# Nanobody replacements against a Bacillaceae recombinase

A helical glycine, with no side chain of its own, lay among much bulkier neighbours at the centre of this site on a recombinase family protein from Bacillaceae. The binder was a nanobody (VHH). All structures and outcomes here were predicted rather than measured, and real binding may differ.

Target sequence: MFRQLKLAVGYIRTASLETDVENIVRLKQERISRYCTTRSILIEEIIVDRGSSGLSPLVMRIGGGMLIDYIMKGETDCIVVHHLFELSRDIEELHCLLKIFKEKGITLIDLSILDSEKML

Starting nanobody: EVQLVESGGGLVQPGGSLRLSCAASGFTFSRSYIAWFRQAPGKEREGVSGIFVGLRLTYYADSVKGRFTISSDNAKNTVYLQMNSLRPEDTAVYYCARIVFHGPRGEPPTATTYWGKGTLVTVSS

Predicted structure:
């Protein structure tokens, strides 16, 4: 495998007080992996921020900071999330992030939207 | 060797302004995450502001929003913290830091922080 393949970074955030966090994380990791495998997308990493609020800035989470670092360094082609709100529940932050993704040519894949669209 | 050298600290009256500088070397500046922290006597070190240099993406602690501005100058490999409307509670040693993330393969994400030596800011009437 070489740098010519489409590369993805997955991002998962779980709420602070989830009682079944590790099972939730595993299921979300499996779903991201399935999506990428069926489309010949190579996963570089699946980043997990456990026990983080969607209202805290993405850059203040260690995993969120790592995700932004991938983007800044031009080290990924895609970001895959289970739901857009895992990145942020702050609408202004989301707009800023989406603008950065577009400027850097990064494809955002929101699996919840794809599930809805396939019902068409 | 990573080096971070802070300057610009000093004594200032309440309501005054200071600009701190952090000169960086030993790494690719445009691909770095640089932040300012501060530590008041008897207090824990706390984050103040940060910048993903290559994106010019910034953040601020709530206590300094609207008063402090972080910026960078790639030609000088330098990050600045412009501090306006200073208050006595801003008195602290201010540290420049480089944060380096380590990619986990199935492990929690971690980071290493490289600290400067600090510069003292005193806000006193």

Numbering runs sequentially along each chain, without an antibody scheme. Initially, the binder's CDR2 placed F52 over that glycine, target G65, with L55, L57 and Y59 on nearby nonpolar residues. In CDR3, F101, P104 and P109 gathered around target M66. Each round altered the best design so far, called the template.

## Round 1: H102L

H102L in CDR3 was predicted to be severely damaging. The histidine had only grazed target M66, yet the leucine variant could not be placed reliably on the target. So slight a contact did not explain the loss.

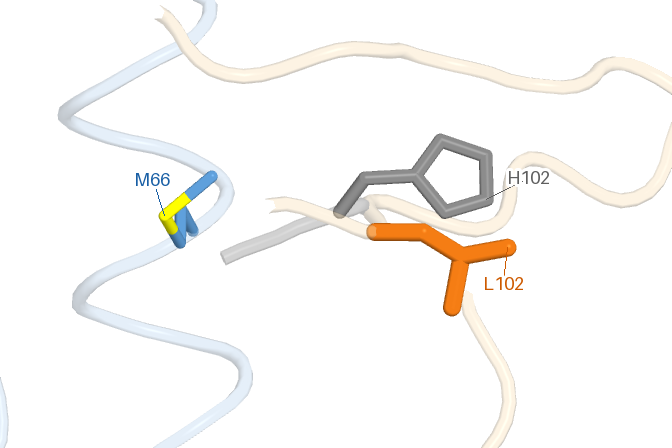
H102L laid onto the template's pose, with the old side chain gray, the new one orange and target M66 blue. The close-ups each come from a single predicted structure, whose polar contacts are dashed; the description keeps to bonds found in a majority of the models.

## Round 2: L55G/P104L/T110P

The prediction for L55G/P104L/T110P was also very damaging. Binder L55 had rested against target M72 and I100, P104 against target E45 and M66, and T110 lightly against target I62 and M66. No dependable pose remained. Glycine removes a hydrophobic side chain and proline restricts the backbone, but no single replacement could be blamed.

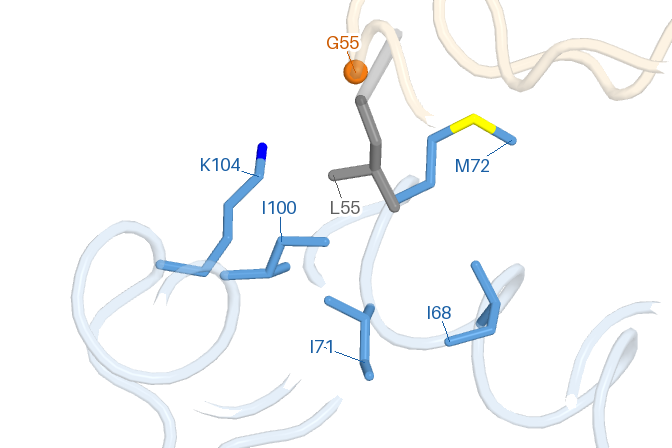
L55G laid onto the template's pose near target I68, M72, I100 and K104.

## Round 3: F101V/P109Y

Together, F101V/P109Y were predicted to do heavy damage. Binder F101 had covered target I62, G65, M66 and D69, while P109 fitted against target I62, G63 and M66. The variant's position was uncertain. Valine may have reached too little of the helix, or tyrosine may have crowded it.

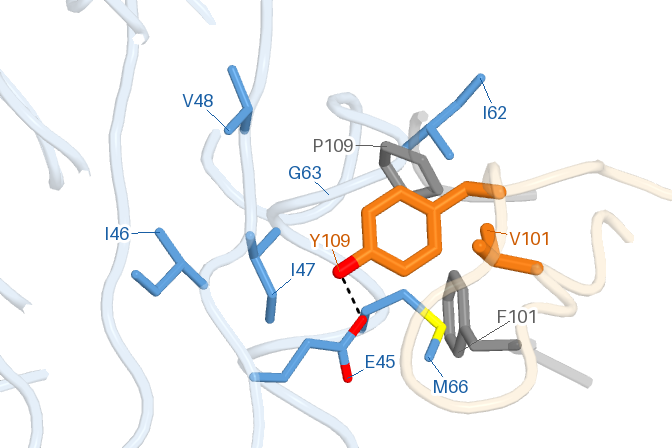
F101V/P109Y with target I47, I62, G63 and M66.

## Round 4: P104G

P104G was predicted to be tolerated, with essentially no change. The proline's packing against target E45 and M66 gave way to a backbone hydrogen bond with E45, and binder P109 lost its contact with target M66. These changes may have cancelled out. The starting design remained the template.

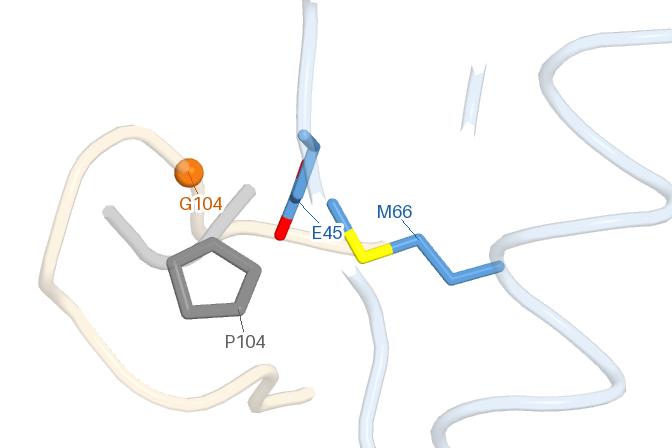
P104G beside target E45 and M66.

## Round 5: R31E/Y33N

The CDR1 pair R31E/Y33N was predicted to be advantageous and entered the template. Binder R31 had formed a salt bridge with target E75, leaned on target K73 and hydrogen-bonded to its backbone. E31 kept only the packing. Binder Y33 had brushed target V59 and M72, whereas N33 brushed only M72, and binder F52 lost contact with target D69.

These losses did not explain the gain. Glutamate may have suited the lysine's positive charge, but neither replacement was tested alone.

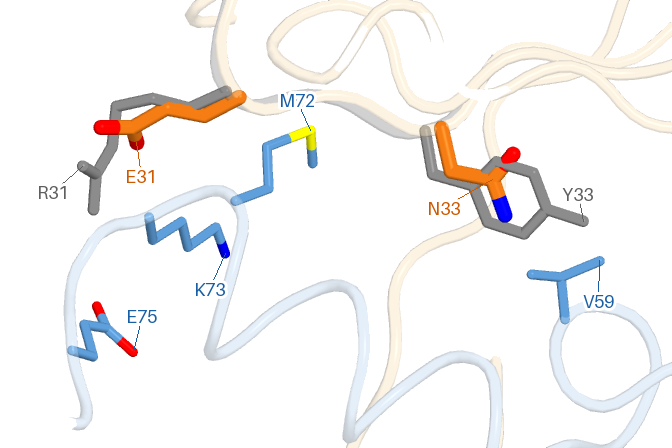
R31E/Y33N with target V59, M72, K73 and E75.

## Round 6: S30I/F101Y/G103P

S30I/F101Y/G103P brought a further predicted advantage, and all three were carried forward. Binder I30, like the serine, only skimmed target M72. Y101 kept an aromatic ring against target G65, M66 and D69, though it did not pack against I62 here. P103 stayed lightly against target E45 and exchanged a faint contact with target M66 for one with Y70. The contacts did not reveal which replacement helped.

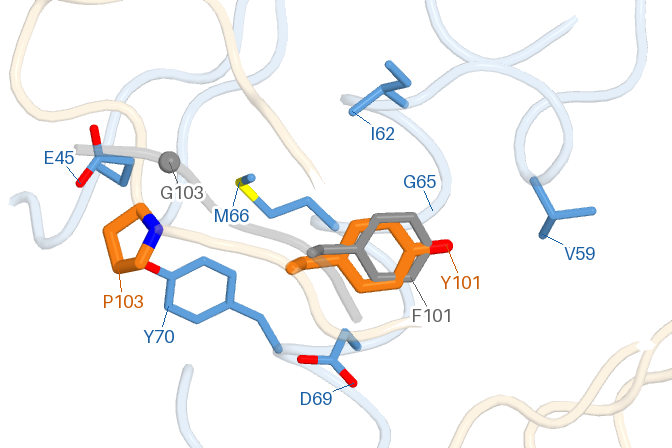
F101Y/G103P with target E45, G65, M66, D69 and Y70.

## Round 7: Y101N/T110E

Severe damage was predicted for Y101N/T110E. Binder Y101 had lain across target G65, M66 and D69, with T110 at the fringe of target I62 and M66, and the variant had no credible pose. Losing the ring was a plausible cause, as in round 3, although both rounds included a second replacement.

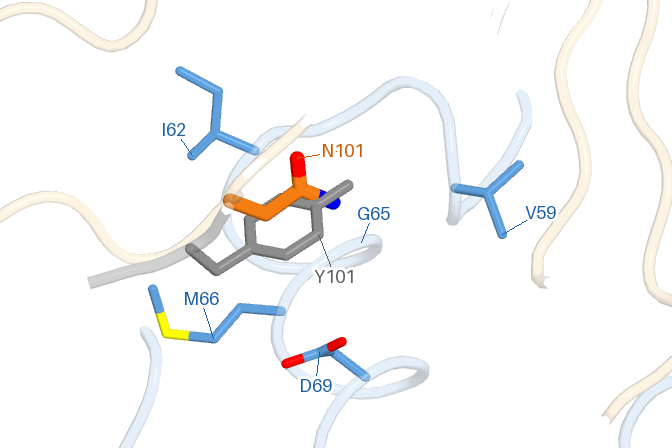
Y101N laid onto the template's pose near target I62, G65, M66 and D69.

## Round 8: F52P/P103V

F52P/P103V was predicted to be highly damaging. Binder P52 still met target I68 and M72 but no longer reached V59, G65 or D69. V103 packed against target M66 in place of light contacts with E45 and Y70.

Elsewhere, binder R56 gained a salt bridge with target E103 and binder Y59 met target P57, while binder L57 and Y101 lost target I68 and D69, respectively. Removing the central ring may have shifted the whole interface.

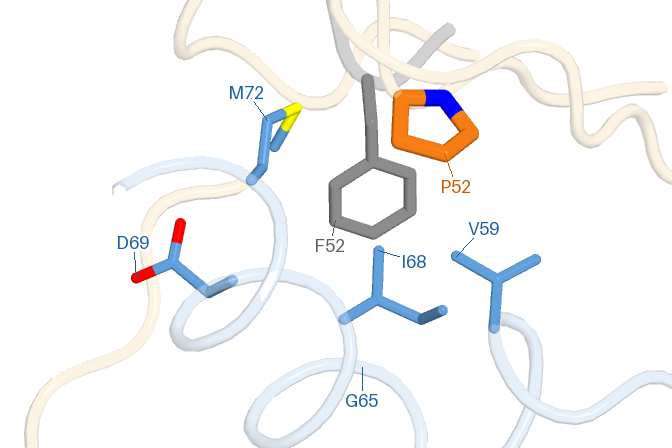
F52P facing target V59, G65, I68, D69 and M72.

## Round 9: E31W

E31W was damaging in the prediction, though less severely. Tryptophan retained the glutamate's contact with target K73 and added M72, but binder L55 came away from target I100. The extra bulk may have displaced CDR2, or the negative charge near the lysine may have been missed.

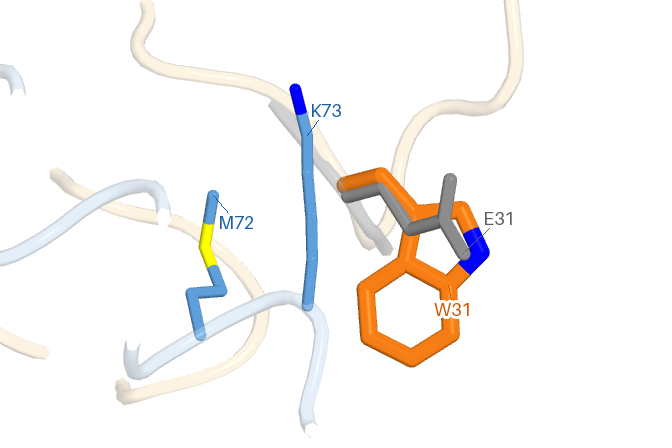
E31W beside target M72 and K73.

## Round 10: F52Y/Y59A

The CDR2 pair F52Y/Y59A was predicted to be very damaging. Binder F52 had occupied the patch around target G65, and binder Y59 had covered target V59 and M60. The variant could not be positioned with confidence. Burying a new hydroxyl could have been costly, as could trimming a ring back to alanine.

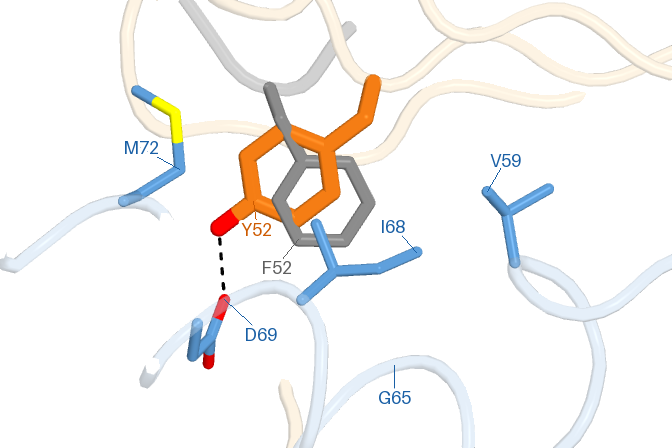
F52Y with target V59, G65, I68, D69 and M72.

## Round 11: G54Q/L57T/T110R

For G54Q/L57T/T110R, the predicted damage was again large. Binder L57 had packed against target I68 and I100, whereas G54 barely reached target M72, and T110 target I62 and M66. No reliable complex emerged. The shorter, more polar threonine may have matched the isoleucines poorly, but its effect was not isolated.

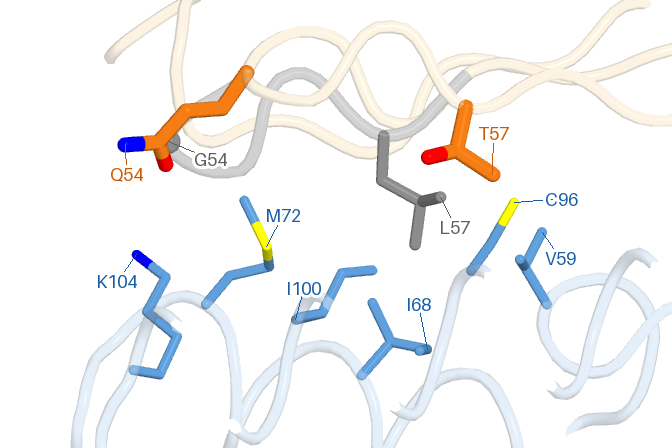
G54Q/L57T near target I68, M72, C96 and I100.

## Round 12: F52I

F52I alone was predicted to be severely damaging. Isoleucine preserved contacts with target V59, I68 and M72 but lost G65 and D69. Hydrophobicity was apparently not enough. A glycine leaves the helix backbone exposed, and a flat ring can probably lie there more closely than a branched side chain can.

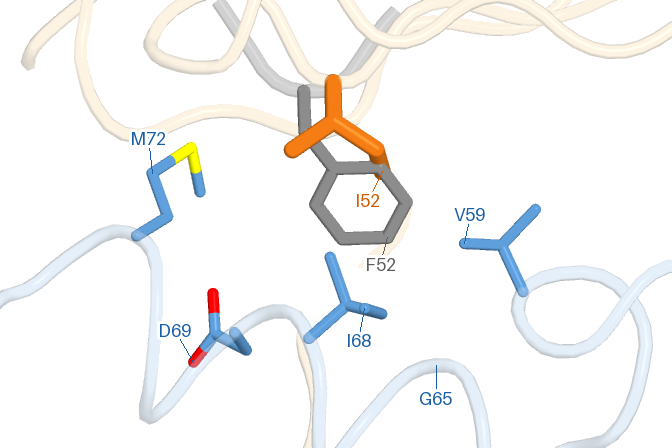
F52I opposite target V59, G65, I68, D69 and M72.

## Round 13: P103G

The reversion P103G was predicted to be tolerated, making no real difference, so the template kept its proline. Glycine skimmed target E45 and M66 instead of E45 and Y70, and binder P109 lost its packing against target M66. This suggested that the gain in round 6 owed more to S30I, F101Y or both.

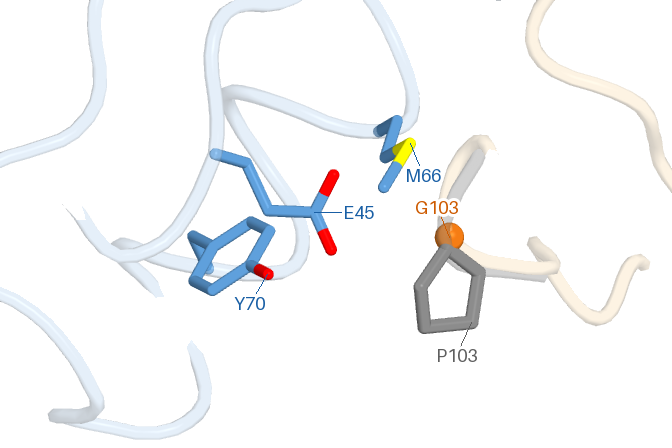
P103G with target E45, M66 and Y70.

## Round 14: G54Y

Heavy damage was predicted for G54Y. Tyrosine packed against target M72, which the glycine had hardly touched, but binder E31 lost target K73 and binder L55 lost target K104. The position may need a small residue or glycine's backbone freedom, an inference that also fitted round 11.

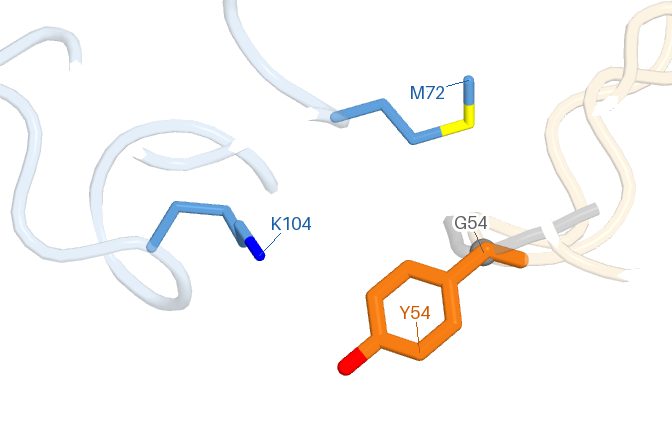
G54Y near target M72 and K104.

## Round 15: P104R

P104R was predicted to be advantageous and joined the template. Where proline had packed against target E45 and M66, arginine lay along target E44 and E45. It formed a salt bridge with E44, a backbone hydrogen bond with E45 and a hydrogen bond with target Y70. Binder P103 also settled against Y70, while binder E107 gained packing with target V48 and a salt bridge with target R50.

Glycine had made a backbone bond to E45 without benefit on an earlier template, so the long, positive side chain probably made the difference at this acidic edge.

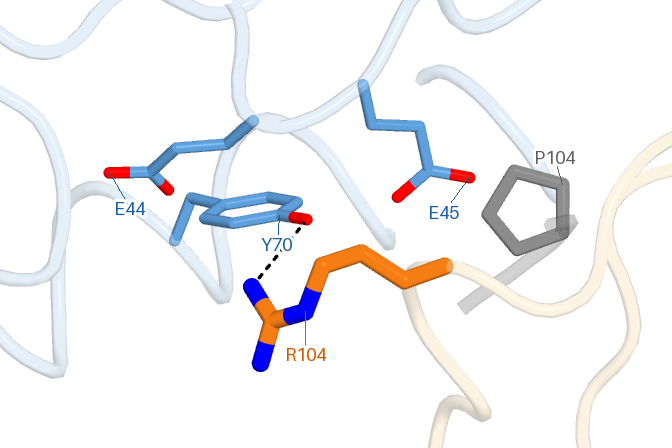
P104R with target E44, E45 and Y70, the old binder laid onto the new pose.

## The final design

The best design came from round 15 and carried S30I/R31E/Y33N/F101Y/G103P/P104R. It was predicted to be far better than the start, with a confidently modelled interface.

Final nanobody: EVQLVESGGGLVQPGGSLRLSCAASGFTFIESNIAWFRQAPGKEREGVSGIFVGLRLTYYADSVKGRFTISSDNAKNTVYLQMNSLRPEDTAVYYCARIVYHPRRGEPPTATTYWGKGTLVTVSS

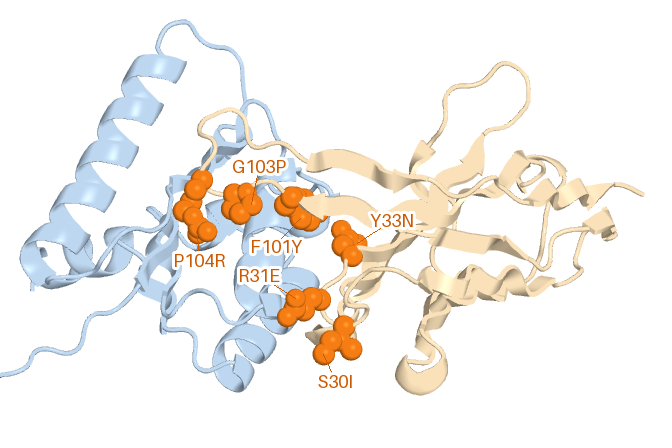
The final complex, with the target pale blue, the binder pale orange and side chains that differ from the start as orange spheres.

## What this target wants from a binder

The predictions favored aromatic rings around target G65: phenylalanine at binder position 52, and tyrosine or phenylalanine at 101. Around them, the best design retained L55 and L57 against the hydrophobic surface of target I68, M72 and I100, Y59 against target V59 and M60, and a compact P109 against target I62 and G63.

At the edges, the predictions favored complementary charges, with binder R104 at target E44, binder E107 at target R50 and, less certainly, binder E31 beside target K73. Binder position 103 accepted either glycine or proline.

The clearest replacements to avoid were F52I, G54Y, H102L and E31W, each predicted to be damaging alone. Shrinking binder residues 55, 57, 59 or 101 was also disfavored, although it was tested only alongside other replacements.